Nanobody variants against a DUF86 domain-containing protein

The starting design was a 123-residue nanobody (VHH), modelled with all three CDRs against a DUF86 domain-containing protein from Armatimonadota. The changes in binding described here came from a model's assessment of each predicted interface, so structures and outcomes alike were computed rather than measured.

Starting design: QVQLVESGGGLVQAGGSLRLSCAASGRIGSIIVMGWFRQAPGKERESVAAILWSGGNTHYADSVKGRFTISRDNSKNTVYLQMNSLKPEDTAVYYCAAAKGTRGREESDYDYWGQGTQVTVSS

Target, possibly one domain of the full protein: MRPETAAALFDMSRAAERIAEVMYGVTLEGFRSQWIIQSAVERQFEILGEALVRVREFERPIYERIPDAAKIIGLRNIIIHGYDSVDPAILWAIVEDRLGELRALLEALLEEARKQGL

The predicted pose of the binder on its target:
């Protein structure tokens, strides 16, 4: 694994952890009503998507092991090009349905990096 | 697939203490929240406490605040419930639960369940 890939995976893991922290105990209704939480989550998805673009550029085989990568990059593109906030239901659905598995995969990939001295 | 195994239940005098353990195994990396529930005879299962697997943020039912503490040992993939100042009203089967989502408040938020451990508090 390249050092640039490991650094990008670390950035992703930190962003995923921050999403979990901000969303802890939050319902969909609570999320829809709290623009500060929405903004924090949007920023973390932007960080995730930017890091995934780097993983794709540096090591496509690692990128291809991340099932939600294209979806998250697409979401990041909507965030950076939009004039308004992304639909909170879209963000909430990704967190509710996919964050746990993403976090588990990132932990496994970072363990591979550590075994290689990265 | 996640397996949860509770231990540490038993009979204890009112005012006493008990520590429950929940060992998690299988694909535990996908777990975001761990929690404890309890069910007294003839009652619905209720939330007792929850902990965010990473950061350690906690939540407690009002009836147990100040008496119960949830904690996690990262090295053992184990969640604990320290129960102090026990009352007869705490008598129930206690269940460990795990969630892939971030809410961790209601029974429907949890994806995996242990088989439960009996706690009996005598007056």
């Amino acid at each position: 694994m390249r050092p640039e890939t490991a650094a990008a995976l670390f950035d992703m893991s930190r962003a995923a952890e921050r999403i979990a922290e901000v969303m802890y105990g939050v319902t969909l209704e609570g999320f829809r009503s709290q623009w500060i939480i929405q903004s924090a989550v949007e920023r973390q998805f932007e960080i995730l998507g930017e890091a995934l673009v780097r993983v794709r550029e540096f090591e496509r085989p690692i990128y291809e092991r991340i099932p939600d990568a294209a979806k998250i990059i697409g979401l990041r593109n909507i965030i950076i090009h939009g004039y308004d906030s992304v639909d909170p239901a879209i963000l909430w659905a990704i967190v509710e349905d996919r964050l746990g598995e993403l976090r588990a995969l990132l932990e496994a990939l970072l363990e591979e990096a550590r075994k290689q001295g990265l | 697939q996640v397996q949860l195994v509770e231990s540490g239940g038993g009979l204890v005098q009112a005012g006493g203490s008990l520590r429950l353990s929940c060992a998690a195994s299988g694909r535990i990396g996908s777990i975001i929240v761990m929690g404890w529930f309890r069910q007294a005879p003839g009652k619905e299962r209720e939330s007792v406490a929850a902990i965010l697997w990473s950061g350690g943020n906690t939540h407690y039912a009002d009836s147990v605040k100040g008496r119960f503490t949830i904690s996690r040992d990262n090295s053992k993939n184990t969640v604990y419930l320290q129960m102090n100042s026990l009352k007869p009203e705490d008598t129930a089967v206690y269940y460990c639960a795990a969630a892939k989502g971030t809410r961790g408040r209601e029974e429907s938020d949890y994806d995996y369940w242990g088989q439960g451990t009996q706690v009996t508090v005598s007056s």

Numbering runs sequentially along each chain and follows no antibody scheme. In the binder's CDR1, the backbones of Gly29 and Ile31 hydrogen-bonded to target Arg103, while Ile32 rested on target Leu99 and Gly100. In CDR2, Leu52 and Ser54 lay along the target helix bearing Glu17, Ala20 and Glu21. Target Tyr24, in the loop after that helix, was surrounded by binder Val33, Leu52 and Asn57 and hydrogen-bonded to the backbone of binder Ala50. In CDR3, Thr102, Arg103 and Arg105 gathered around target Gly25.

The first variant, I28Y+K100G+G101N+T102Y, was predicted to make the interface far weaker. Binder Ile28, Lys100 and Gly101 had only grazed the target, whereas Thr102 had sat against target Met23 and hydrogen-bonded to the backbones of Met23 and Gly25. A tyrosine may have been too bulky for that spot, but the variant could not be placed reliably and no single mutation could be blamed. The starting sequence remained the working design.

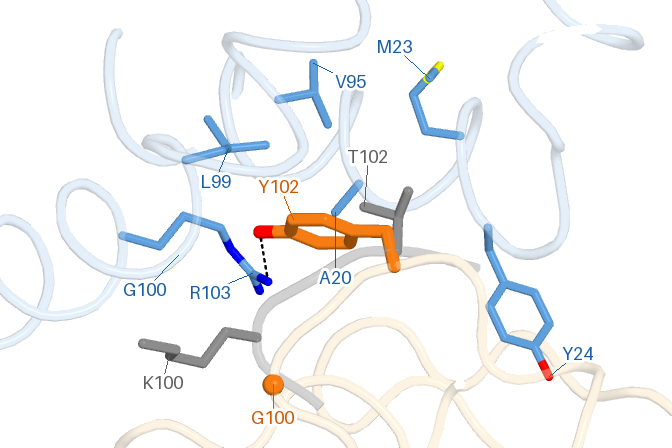
Binder mutations T102Y and K100G, with old side chains in gray and new in orange, beside target residues in blue, including Met23, Tyr24 and Val95. In every panel, a dashed line is a polar contact in that particular model; the discussion ignores those that don't recur across predictions.

I31Y+N57R appeared beneficial to predicted binding, and both mutations were carried forward. Binder Tyr31 kept the backbone hydrogen bond to target Arg103, and Arg57 lay against target Tyr24 as the asparagine had. In the new working design, Arg57 was also seen to reach target Glu21 and hydrogen-bond to its backbone. A long, positive side chain plausibly suited this acidic and aromatic patch, although its effect was not separated from that of Tyr31.

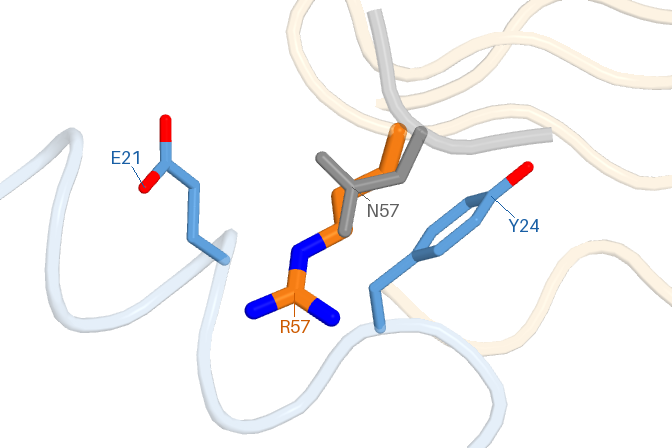
Binder mutation N57R beside target Glu21 and Tyr24.

With G29Y+V33I+W53R+S54H, modelled binding deteriorated sharply relative to the working design, which was kept. In that design, binder Trp53 lay across target Glu17, Ala20 and Arg103 and hydrogen-bonded to target Glu107. Binder Val33 and Ser54 met target Tyr24 and Glu17, respectively, while Gly29 made only light contact. The variant had no dependable placement. Swapping the broad indole for a positive side chain near target Arg103 was one possible cause among several.

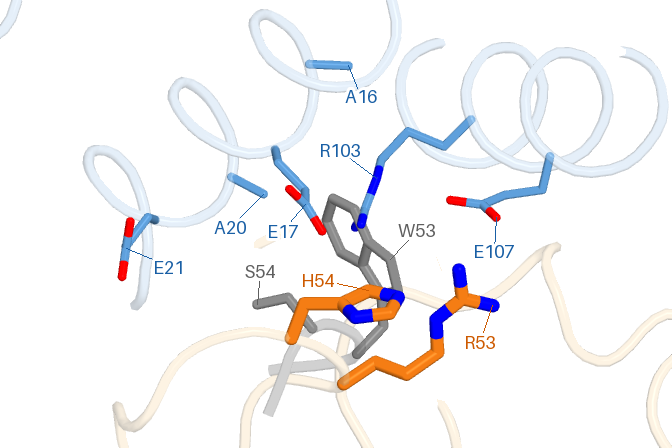
Binder mutations W53R and S54H, with target residues including Glu17, Ala20, Arg103 and Glu107.

G29L gave a binder expected to be tighter than the working design, and it was adopted. Binder Gly29 had by then lost its original hydrogen bond and only brushed target Gly100 and Ala104. With leucine, the backbone bond to target Arg103 returned. Because this was a main-chain contact, leucine may have helped by restricting a flexible loop to a suitable shape.

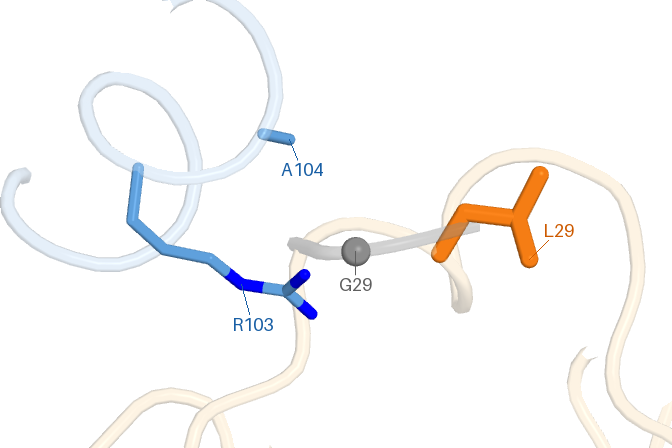
Binder mutation G29L beside target Arg103 and Ala104.

In our computational screen, R57E+T58H was predicted to weaken binding greatly and was dropped. Binder Arg57 had engaged target Glu21 and Tyr24, and Thr58 had skimmed that tyrosine, but neither replacement held a lasting contact. Binder Trp53 also lost target Ala20, and binder Arg103 lost target Thr27. Repulsion between the new glutamate and target Glu21 was a reasonable explanation, though the histidine may have contributed.

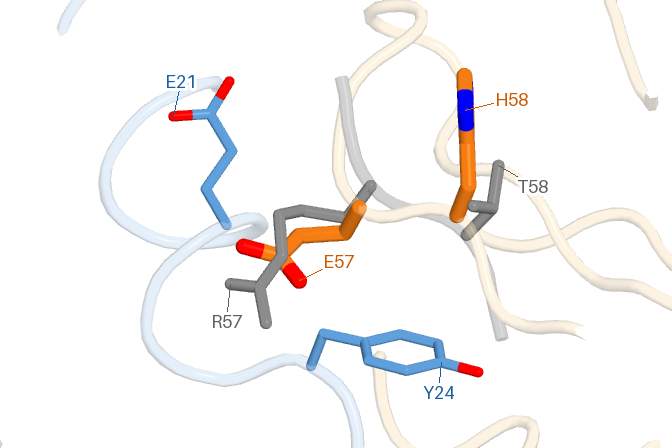
Binder mutations R57E and T58H beside target Glu21 and Tyr24.

Under W53A, the computed interface became far weaker, so the tryptophan stayed. Its ring had spanned two target helices, touching Ala16, Glu17 and Ala20 on one and Arg103 on the other, with a hydrogen bond to Glu107. Alanine scarcely reached target Arg103. The backbone bonds from binder Leu29 and Tyr31 to that arginine disappeared too, as did the packing of binder Arg57 against target Glu21. This single mutation suggested that Trp53 both supplied contact surface and held its neighbours in position.

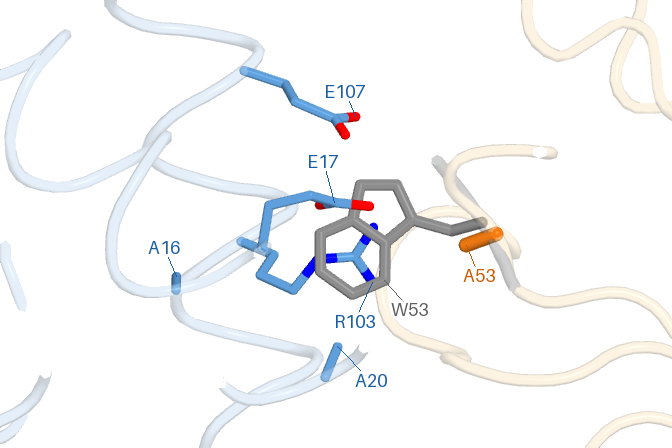
Binder mutation W53A with target Ala16, Glu17, Ala20, Arg103 and Glu107.

I28T appeared largely inconsequential for predicted binding, and the working design was left as it was. Binder Ile28 had no persistent contact with the target, and threonine only just reached target Ala104. The position seemed peripheral enough to accept either a hydrophobic or a small polar side chain.

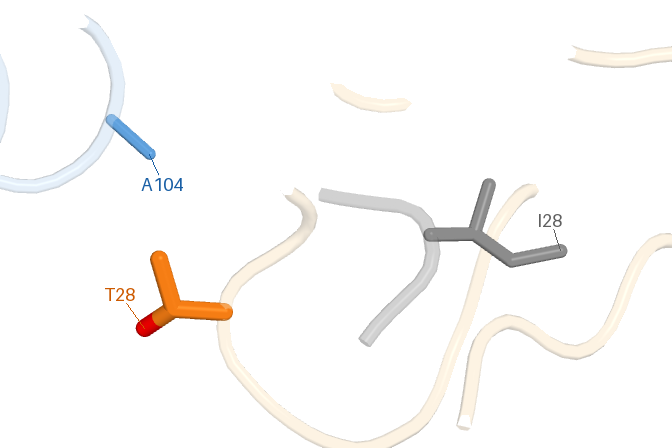
Binder mutation I28T near target Ala104, with the old binder laid onto the new pose.

For L29F+W53M, modelled binding fell below that of the working design, and the pair was set aside. Binder Phe29 leaned on target Ala104 but lacked the backbone bond to target Arg103, while Met53 kept none of the tryptophan's contacts. Binder Tyr31 also lost its bond to target Arg103, and binder Arg105 came away from target Tyr24. Methionine is hydrophobic but has neither a flat ring nor a side-chain hydrogen-bond donor, which may explain why it did not stand in for tryptophan.

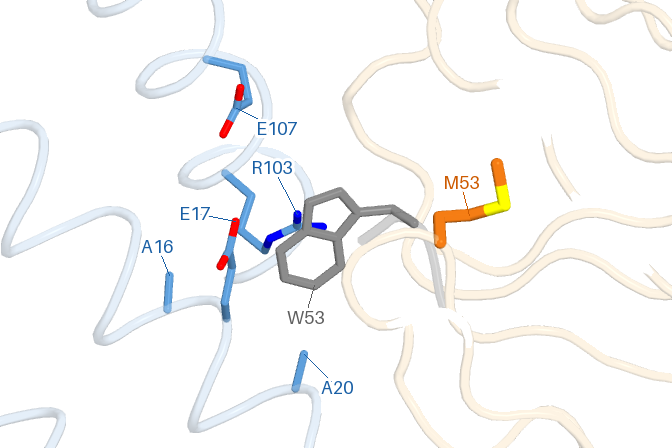
Binder mutation W53M with target Ala16, Glu17, Ala20, Arg103 and Glu107.

L29F+T102V yielded a binder expected to be looser than the working design and was not kept. Binder Phe29 again lacked the backbone bond to target Arg103. Binder Val102 preserved the packing against target Ala20 and Met23 and its own backbone bonds to target Gly25 and Glu96. Having no hydroxyl, however, it gave up threonine's side-chain bonds to target Met23 and Glu96. Either mutation could have accounted for the decline.

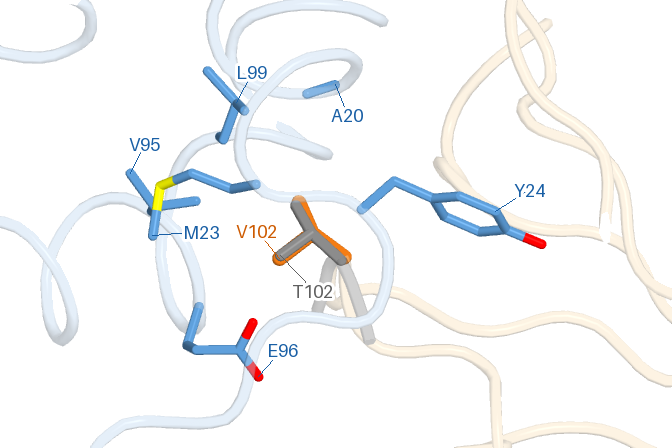
Binder mutation T102V among target residues including Ala20, Met23, Val95 and Glu96.

The screen predicted that L29F+K100T+G101S+T102V would weaken binding, and the working design stood. Target Glu96 gained a hydrogen bond from binder Ser101 and a salt bridge from binder Arg103, but lost its bonds to binder position 102. Binder Thr100 remained marginal, and Phe29 only brushed target Arg103 and Ala104. The new polar contacts apparently did not make up for those lost in CDR1 and CDR3.

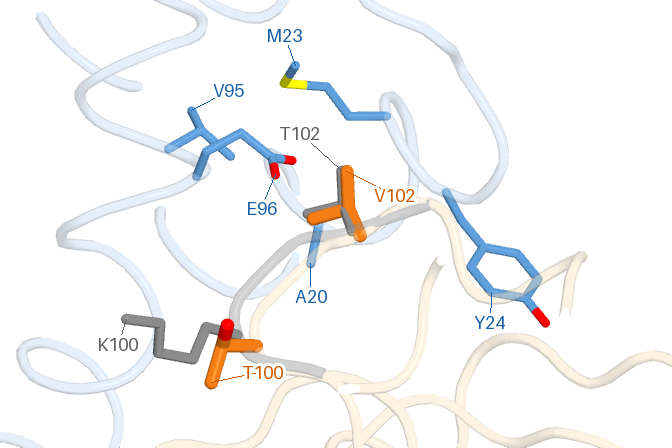
Binder mutations T102V and K100T with target Ala20, Met23, Tyr24, Val95 and Glu96.

Under V33T, the predicted interface became much weaker, and valine was retained. Binder Val33 had pressed against target Tyr24, and with threonine the model found no convincing way to dock the nanobody. The two side chains are nearly the same shape, differing by a hydroxyl in place of a methyl group, so the result implied that this position beside the aromatic ring needed to be nonpolar.

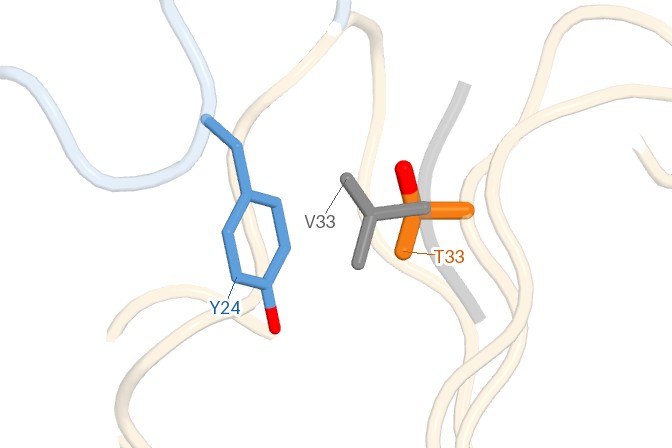
Binder mutation V33T beside target Tyr24.

V33L+W53Q+R57F+T58F appeared strongly detrimental to computed binding and was discarded. Binder Leu33 still met target Tyr24, and Phe57 still covered target Glu21 and Tyr24, though without arginine's hydrogen bond. Binder Gln53 hardly reached target Arg103, and Phe58 made no lasting contact. The nanobody shifted, breaking the links from binder Tyr31, Leu52 and Arg103 to target Arg103, Tyr24 and Thr27, respectively. Given the W53A result, losing the indole was probably part of the cause.

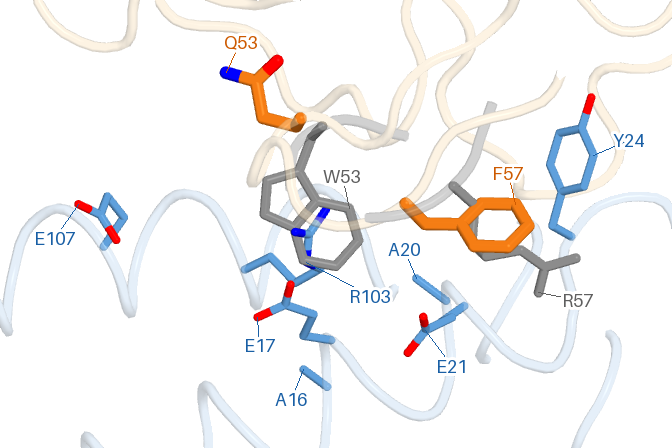
Binder mutations W53Q and R57F, with target residues including Glu17, Glu21, Tyr24 and Arg103.

With L52S+T102V+R103G+R105L, predicted binding deteriorated greatly relative to the working design, which stayed in place. Binder Leu52 had covered target Ala20, Glu21 and Tyr24. In CDR3, Thr102 and Arg103 had made main-chain bonds with target Gly25, while Arg103 and Arg105 lay over the target loop from Tyr24 to Thr27. The variant could not be positioned with confidence, so its contacts offered no way to divide the loss between CDR2 and CDR3.

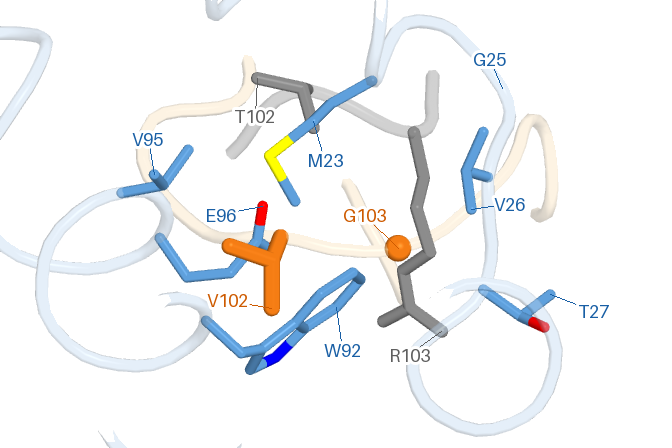
Binder mutations T102V and R103G, laid onto the earlier design's pose, near target residues including Met23, Gly25, Thr27 and Glu96.

L52T produced a binder modelled as looser than the working design, so leucine was kept. Threonine stayed in touch with target Tyr24 but no longer reached target Ala20 or Glu21. Binder Ser54 gained a hydrogen bond to that glutamate, which seemingly could not replace the longer hydrophobic side chain's coverage of the helix.

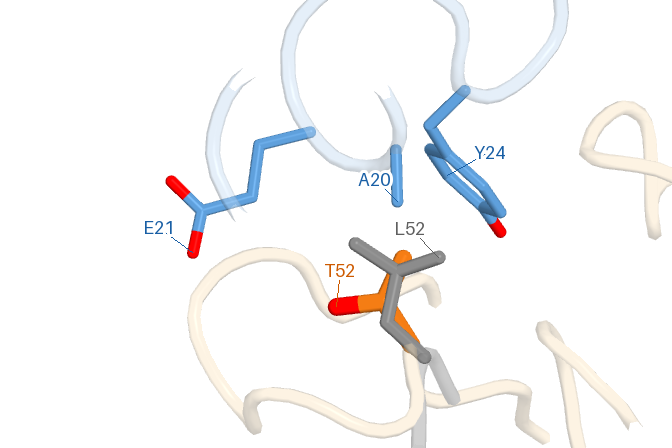
Binder mutation L52T beside target Ala20, Glu21 and Tyr24.

In the screen, I28T+M34I+S54N+T102V was predicted to strengthen binding and became the working design. Binder Asn54 still lay against target Glu17 but hydrogen-bonded to target Glu21, whereas serine had bonded to Glu17. Binder Val102 lost the hydroxyl's bonds, kept its backbone bonds to target Gly25 and Glu96, and added target Val95 to its packing against Ala20 and Met23, a nonpolar patch that plausibly suited it. Lys76 in the binder's framework gained a salt bridge to target Glu107, while binder Thr28 and Ile34 made no sustained contact. No one mutation could be credited, but valine's presence here hinted that Phe29 had been the greater liability in the variants that combined them.

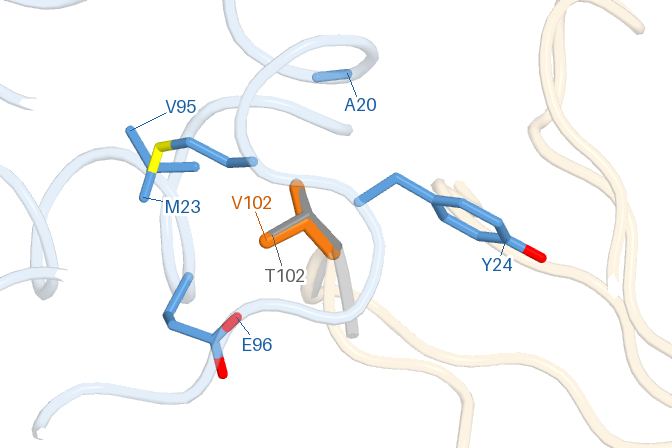
Binder mutation T102V with target Ala20, Met23, Tyr24, Val95 and Glu96.

The best design overall therefore carried I28T+G29L+I31Y+M34I+S54N+N57R+T102V. Its interface was modelled with confidence, and its predicted binding was far better than that of the starting design.

Final design: QVQLVESGGGLVQAGGSLRLSCAASGRTLSYIVIGWFRQAPGKERESVAAILWNGGRTHYADSVKGRFTISRDNSKNTVYLQMNSLKPEDTAVYYCAAAKGVRGREESDYDYWGQGTQVTVSS

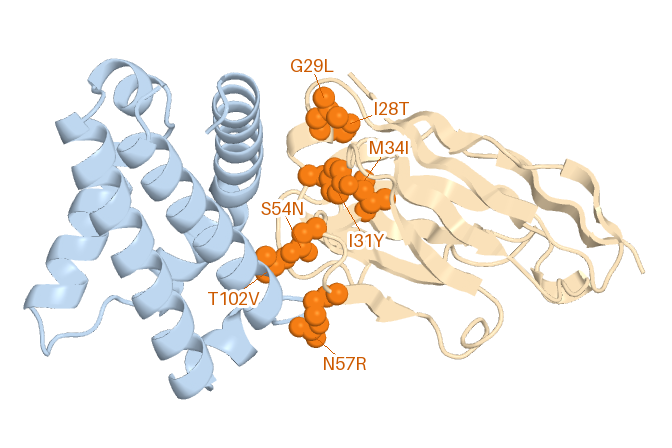
The whole final complex, with the target in pale blue, the binder in pale orange and the side chains that differ from the start as orange spheres.

The predictions favored a binder that bridged the two target helices and enclosed target Tyr24. The clearest requirements on the binder, each supported by a single mutation, were the large aromatic Trp53 between the helices, the hydrophobic reach of Leu52 and the nonpolar Val33. Leucine was preferred to glycine at binder position 29, where it accompanied CDR1 backbone bonds to target Arg103. Evidence from combined mutations supported a long, positive Arg57 and a polar Asn54 facing target Glu21, along with a compact threonine or valine at binder position 102, where the CDR3 backbone paired with target Gly25.

The predictions argued against replacing binder Trp53, shortening Leu52 or making position 33 polar. Less certainly, because these were only tried alongside other mutations, they also disfavored an acidic residue at binder position 57, aromatic residues at 29 or 102, and removal of the CDR3 arginines.